The target was a lysozyme inhibitor LprI N-terminal domain-containing protein from Nitrobacteraceae, possibly just one domain of it: MVFLIVILPIAPAQAMSRYVAVSAGSFFAAAARCEEQNLITPGQAEYLLRALDPYLSKSDKENMATGDAHGKKNSQVFVEAEKKWVSFTPDATSCYRVQGVLDDYRAQLGE

The starting binder was a 125-residue nanobody: DVQLVESGGGLVQPGGSLRLSCAASGFTFSTSTMGWFRQAPGKEREFIGAIAPFTSRTYYAISERGRFTISRDNSKNTLYLQMNSLRPEDTAVYYCAAAEKLSINPEREKVYDYWGQGTLVTVSS

Modelled complex:
């Protein structure tokens, strides 16, 4: 039951909503920025995206790409629950939270 | 039917300790992010901290300087808040909350789907 990524939609009826997919894309953009600044170990965002790929529909990937591009350009993450973009500045605190979510996704996947 | 029921509140002297519990039912506790919030009289509700479902990694508000510890017991569907070195300004109603998702913004109230009714903690001489 990881809801940011919607790892659960094995069936087509469970494709992520647009806002959830945009949020996920912006999260991975934030993770990549944390990696670029050496605040977390590099390669994690890409590895997790590859692991999640079999569970993502075409529309999920398109909406995630939108979130990634917007988040990267504007230094923001989309908070789906509020339907708002909020600033994301990579630092010790924000990247600790990013690392925590990366670790929890890996744990949910059985790693 | 989802329920979150806090307990363990009461009157304690400054410098004292309390452990709050939050008993959960009606949703999958073991895969949910759990959070603690509090609301002092006349103030907005504020985030204390949260604990992740799979790793049990904890996140604390910057204002919490190591006096509070969040833990969970998935076998008992129970969330805990250990509060030490209590001060009069810790007097508040304490709420537990649950989110069926992961988020890097656990301090945001709208992230949480379910809320308890709260338990009163009074820190007074």
């Amino acid at each position: 039951m990881v809801f940011l990524i919607v790892i659960l939609p094995i069936a087509p009826a469970q494709a992520m909503s647009r806002y959830v997919a945009v949020s996920a894309g912006s999260f991975f953009a934030a993770a990549a920025r944390c990696e670029e600044q050496n605040l977390i170990t590099p390669g994690q965002a890409e590895y997790l995206l590859r692991a999640l790929d079999p569970y993502l529909s075409k529309s999920d990937k398109e909406n995630m790409a939108t979130g990634d591009a917007h988040g990267k350009k504007n230094s923001q993450v989309f908070v789906e629950a509020e339907k708002k973009w909020v600033s994301f500045t990579p630092d010790a605190t924000s990247c600790y939270r990013v690392q925590g979510v990366l670790d929890d996704y890996r744990a949910q996947l059985g790693e | 039917d989802v329920q979150l029921v806090e307990s363990g509140g009461g009157l304690v002297q400054p410098g004292g300790s309390l452990r709050l519990s939050c008993a959960a039912s009606g949703f999958t506790f073991s895969t949910s992010t759990m959070g603690w919030f509090r609301q002092a009289p006349g103030k907005e509700r504020e985030f204390i901290g949260a604990i992740a479902p799979f790793t049990s990694r904890t996140y604390y508000a910057i204002s919490e300087r190591g006096r509070f510890t969040i833990s969970r017991d998935n076998s008992k569907n129970t969330l805990y808040l250990q509060m030490n070195s209590l001060r009069p300004e810790d007097t508040a109603v304490y709420y537990c909350a649950a989110a069926e998702k992961l988020s890097i913004n656990p301090e945001r109230e709208k992230v949480y789907d379910y809320w308890g009714q709260g338990t009163l903690v009074t820190v007074s001489s």

The nanobody's CDR2 loop lay along a target helix running from Y96 to Q108, which presented the acidic pair D103 and D104. CDR3 met the same helix, a hydrophobic patch around target F27, V77 and F88, and an acidic edge at target E82. Numbering is sequential along each chain and follows no antibody scheme.

All structures and binding changes here were predicted by computation, not measured. Each variant was built on the best design so far, which I'll call the template.

The first variant was T55D/P106A, and the predicted verdict was a severely impaired binder. Binder T55 had rested against target D103 and D104, hydrogen bonding to the latter, while binder P106 had leaned on target R97. The variant could not be placed reliably. An aspartate beside two target acids probably invites repulsion, and losing proline may loosen CDR3, but the two effects can't be separated.

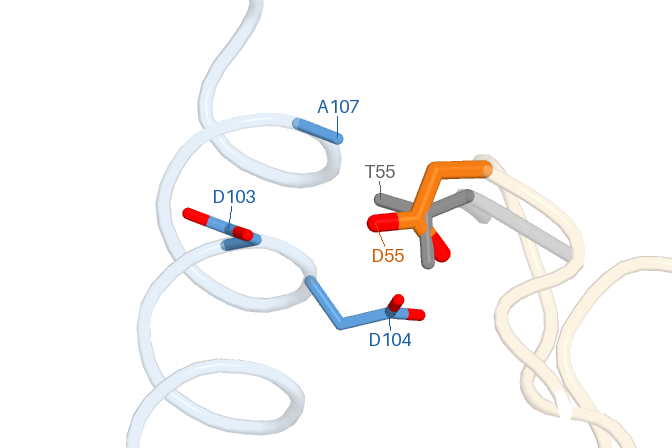
T55D overlaid on the template's pose near target D103, D104 and A107, with the old side chain gray, the new one orange and target residues blue. The close-ups each come from a single predicted structure, whose polar contacts are dashed; a bond that most other predictions lack is treated as absent in the text.

Carrying T55H/R57L, the modelled complex appeared far less stable than the template. Binder R57 had formed a salt bridge with target D103 and lain against Y96 and G100. Leucine cannot keep that charge pair, and histidine may be too bulky for the threonine's niche. Either swap could explain why no dependable pose emerged.

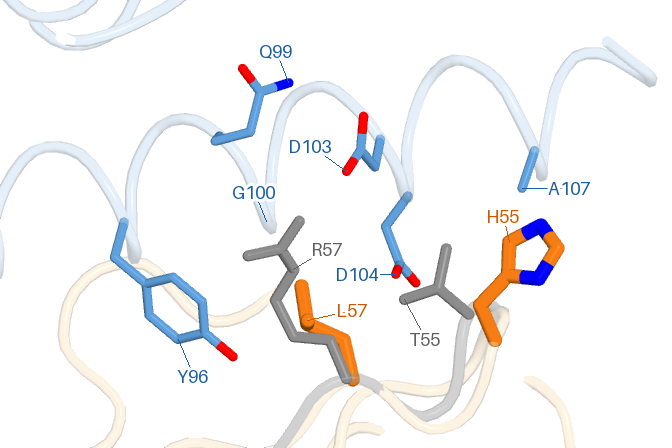
T55H/R57L overlaid on the template's pose, with target Y96, G100, D103 and D104.

If tested, K101R would be expected to come out ahead of the template. The binder's lysine had only grazed target F3, L4 and A81, whereas arginine made a salt bridge with target E80. Its longer reach and broad charged tip plausibly let it engage an acid that lysine had missed. K101R joined the template.

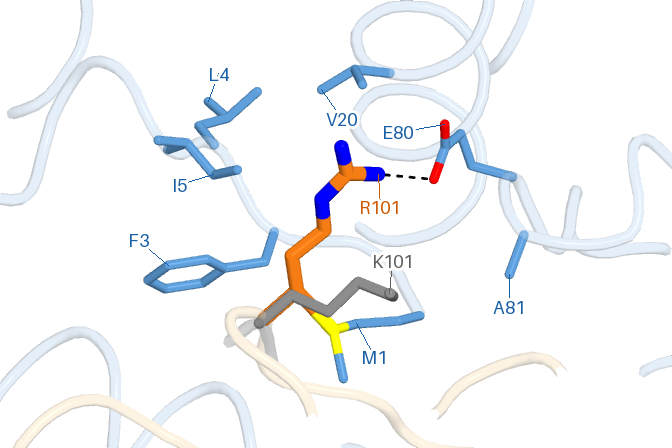
K101R with target F3, L4, E80 and A81.

As I read the prediction, Y59S was a heavy loss for binding. The binder's tyrosine had nestled against target Y96 and R97, and without it the binding geometry became uncertain. Serine keeps a hydroxyl but offers little surface, which suggests that the ring was what mattered.

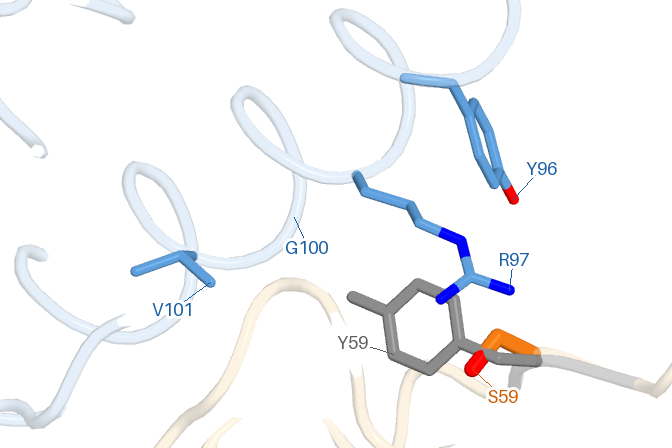
Y59S with target Y96, R97, G100 and V101.

Let's talk about F54P, which was predicted to hurt binding badly. Binder F54 had touched target D104 and Q108, and its backbone had hydrogen bonded to D104. Proline removes the aromatic ring, has no backbone NH to donate and restricts the loop's shape. With no trustworthy pose to inspect, any of these could be responsible.

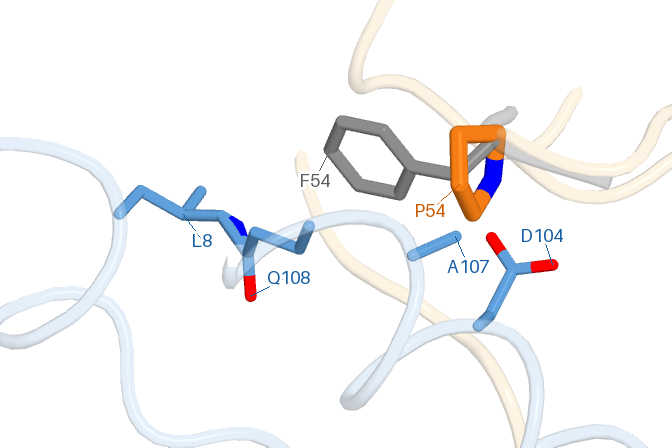
F54P overlaid on the template's pose, with target D104, A107 and Q108.

Predicted affinity after I104D was sharply reduced. Binder I104 had sat among target F27, V77, F88, V98 and V101, also touching R97 and making a backbone hydrogen bond to it. The variant found no convincing placement, most likely because burying a carboxylate in such oily surroundings is costly.

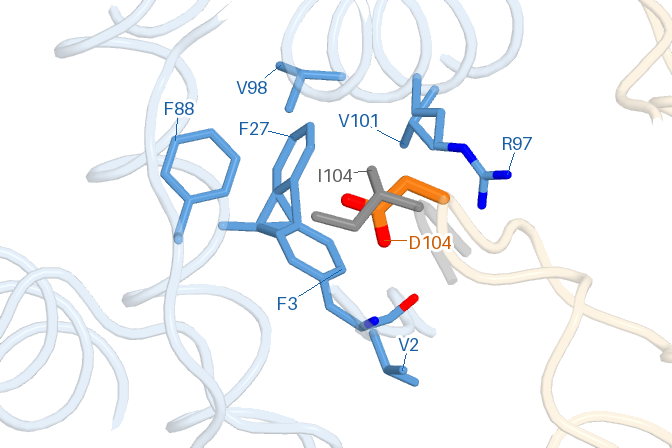
I104D with target F27, F88, R97, V98 and V101.

For S32Y/E107D, the computed verdict was an improved binder. Binder position 32, in CDR1, made no lasting target contact as either residue, and position 107 kept its salt bridge with target R97. The shorter aspartate might hold that bridge with less flexibility, but the contacts don't explain the gain or say which swap earned it. Both were carried forward.

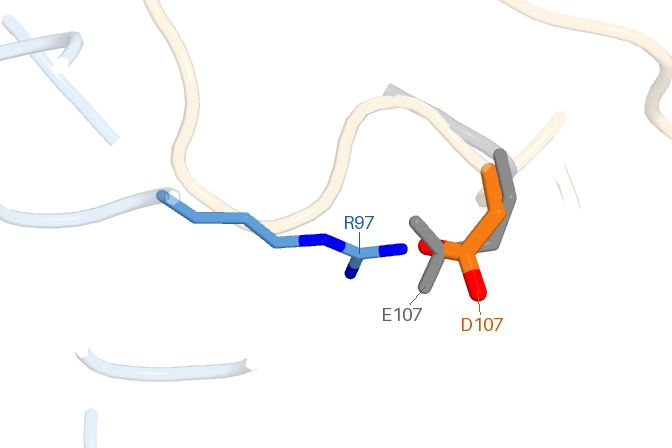
E107D with target R97.

With T55N, the modelled complex looked much less stable than the template. The threonine's fit against target D103 and D104, including its hydrogen bonds to D104, gave way to an unresolved pose. Asparagine can hydrogen bond too, so polarity alone seems insufficient. The site probably suits threonine's compact shape and the exact placement of its hydroxyl.

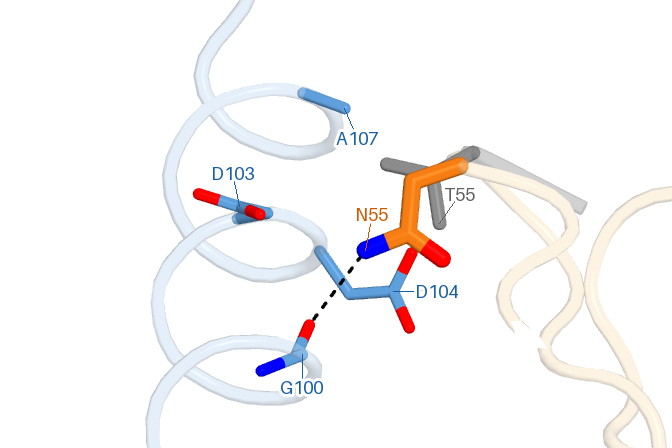
T55N with target G100, D103, D104 and A107.

In a test, Y59S/R108F would be expected to finish far behind the template. Binder R108 had formed a salt bridge with target E82 and lain along V79 and V86, and phenylalanine cannot supply that charge. No reliable pose was found. Since removing the binder's Y59 ring had already been very damaging alone, this showed only that R108F did not rescue it.

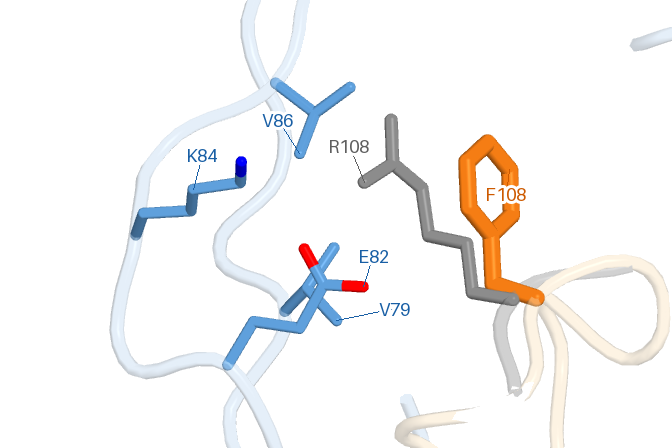
R108F overlaid on the template's pose, with target V79, E82, K84 and V86.

The way I see it, I104L was a major loss for predicted binding. Leucine still reached target F27, V77, R97 and V98 and picked up M1, but it lost F88, V101 and the backbone hydrogen bond to R97. Nearby, binder P106 came away from target R97, and binder R108 from target V86. Simply moving the side chain's branch point apparently shifted how the loop sat.

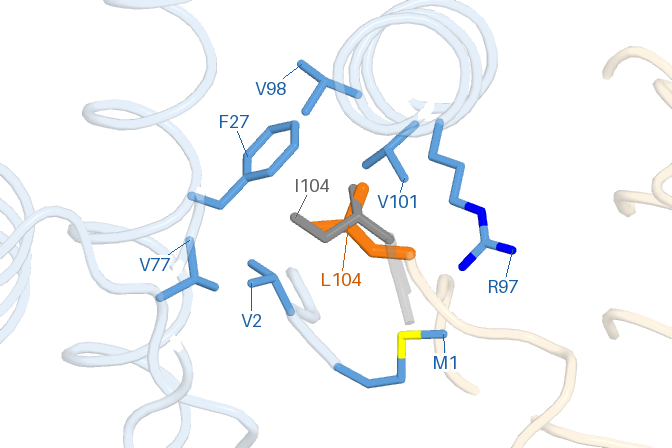
I104L with target M1, F27, V77, R97, V98 and V101.

Consider P53K/E100K, which greatly weakened computed binding. Binder P53 had pressed against target D104, and binder E100 against target I5, but each lysine only brushed the corresponding partner. A lysine near target D104 might sound attractive, yet no salt bridge formed. Proline may have been shaping CDR2, though this pair alone couldn't assign the blame.

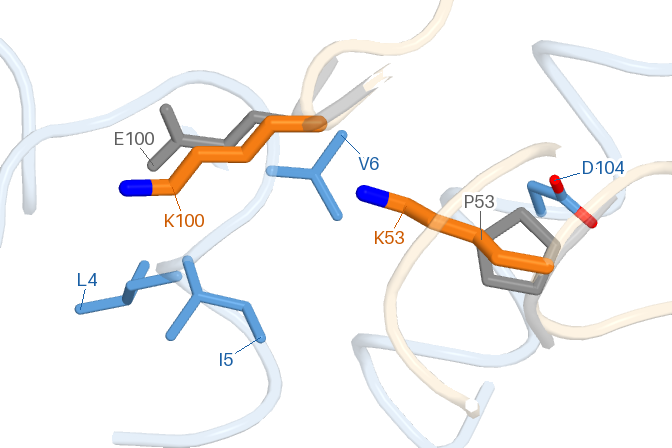
P53K/E100K with target L4, I5, V6 and D104.

After L102A, predicted affinity was reduced. The binder's leucine had spanned target V101 and D104, while alanine reached only V101. Trimming the side chain presumably left part of the helix face uncovered.

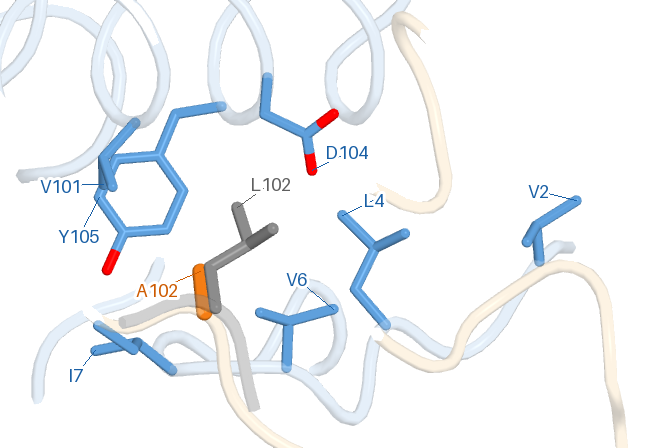
L102A with target V6, V101, D104 and Y105.

The predicted verdict on R108Y was an impaired binder. Tyrosine still touched target E82, but a hydrogen bond replaced the salt bridge, and contact with V79 and V86 disappeared. Binder T58 also lost a backbone hydrogen bond to target Y96, while binder I104 and P106 parted from target V77 and R97, respectively. Arginine's charge and flexible stem seem better matched to an acid flanked by valines.

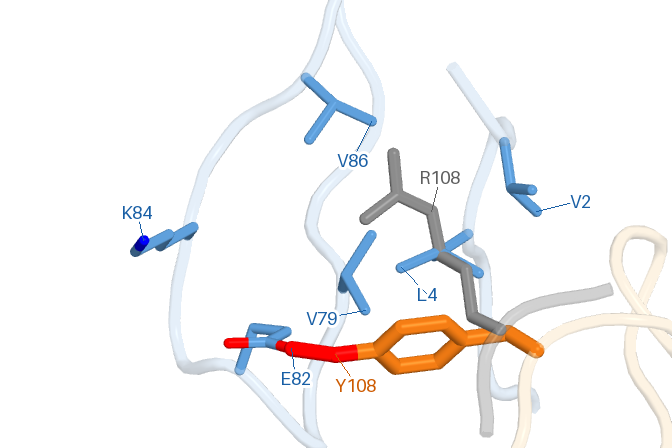
R108Y with target V79, E82, K84 and V86.

Carrying S103R, the computed complex appeared far less stable than the template. Binder S103 had only skimmed target V101, so lost contacts hardly explain the result, and the variant had no well-defined pose. My guess is that arginine found too little room between binder L102 and I104.

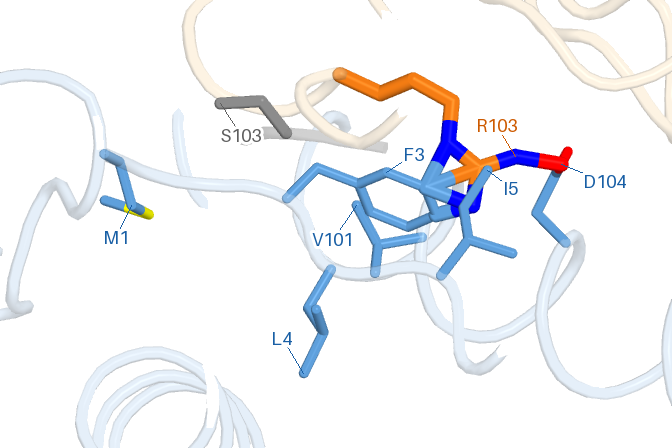
S103R with target F3, L4, V101 and D104.

If I104F/V111P were tested, the prediction would put it a long way behind the template. Binder I104 had filled the hydrophobic patch around target F27 and V101, while binder V111 had been at the fringe of target V79 and A81. The variant's placement was unclear. Phenylalanine may overfill the patch, proline may distort CDR3, or both.

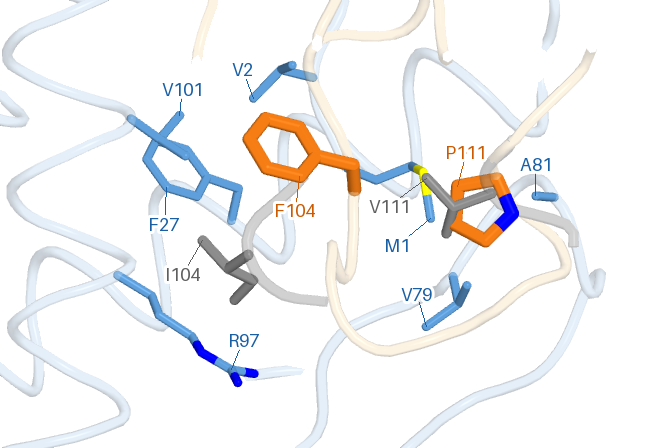
I104F/V111P overlaid on the template's pose, with target F27, V79, A81, R97 and V101.

I read A52R as a loss for predicted binding. The binder's alanine had scarcely reached target D104. Arginine made a salt bridge with it, lay against target G100 and V101, and hydrogen bonded to the G100 backbone. However, binder T58 lost its backbone hydrogen bond to target Y96. Accommodating the large side chain may have cost more than the new contacts repaid.

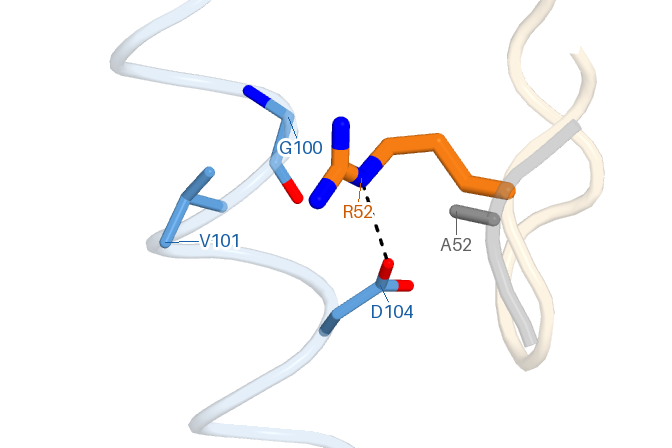
A52R with target G100, V101 and D104.

Now for N105F, which was predicted to help binding. The binder's asparagine had made only glancing contact with target V77, V79 and R97. Phenylalanine settled onto the target's strand residues V77, V79 and V86, although binder R108 gave up its contact with V79. Covering those nonpolar valines with a ring likely outweighed that loss, and N105F entered the template.

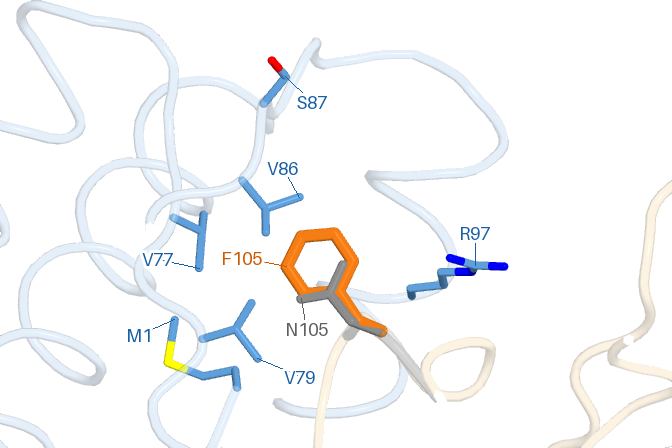
N105F with target V77, V79, V86 and R97.

Predicted affinity after E100K was essentially unchanged, and the swap was not kept. In this template the binder's glutamate only grazed target V6, and lysine was similarly remote from I5 and V6. That tolerance points to P53K as the likelier culprit in the earlier pair, although the template had changed in between.

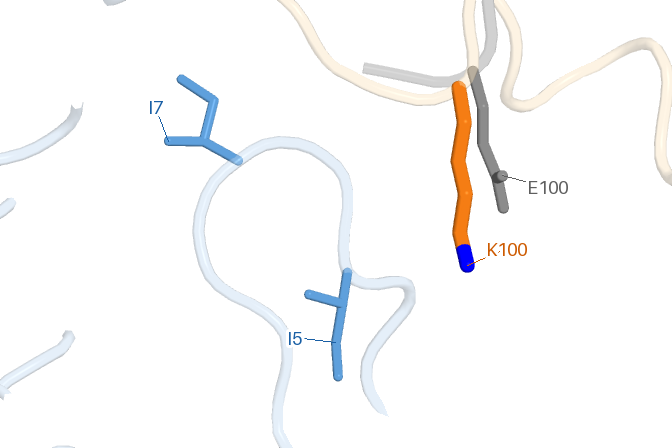
E100K with target I5 and I7.

The best design carried S32Y/K101R/N105F/E107D and was predicted to bind far better than the start, with a confidently modelled interface: DVQLVESGGGLVQPGGSLRLSCAASGFTFSTYTMGWFRQAPGKEREFIGAIAPFTSRTYYAISERGRFTISRDNSKNTLYLQMNSLRPEDTAVYYCAAAERLSIFPDREKVYDYWGQGTLVTVSS

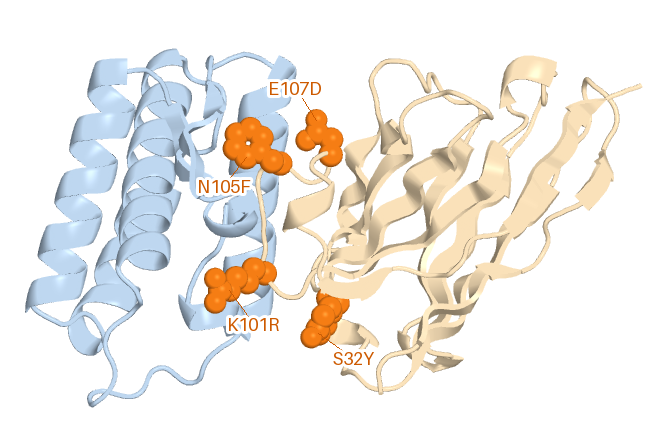
The whole final complex, with the target pale blue, the binder pale orange and the side chains that differ from the start as orange spheres.

So what does this target want? At its hydrophobic patch, the predictions favor isoleucine at binder position 104, where even leucine fell well short. They favor leucine at 102 against the helix, a small serine at 103, and phenylalanine at 105 over the target's valines. Along the helix, they favor keeping binder F54 and T55, and probably P53, around target D104, with the ring of binder Y59 against target Y96 and R97.

Around that core, the favored design matched charges: binder R101 with target E80, binder R108 with target E82, binder R57 with target D103, and an acid at binder 107 with target R97. Only the first two were probed by single swaps. On the binder, the predictions argue against a charge at 104, proline at 54, smaller side chains at 59 or 102, and arginine at 52 or 103, even where it offers a new salt bridge. The gains traceable to one swap both came from loosely engaged CDR3 positions, where the new side chain suited the neighboring target surface and left the core in place.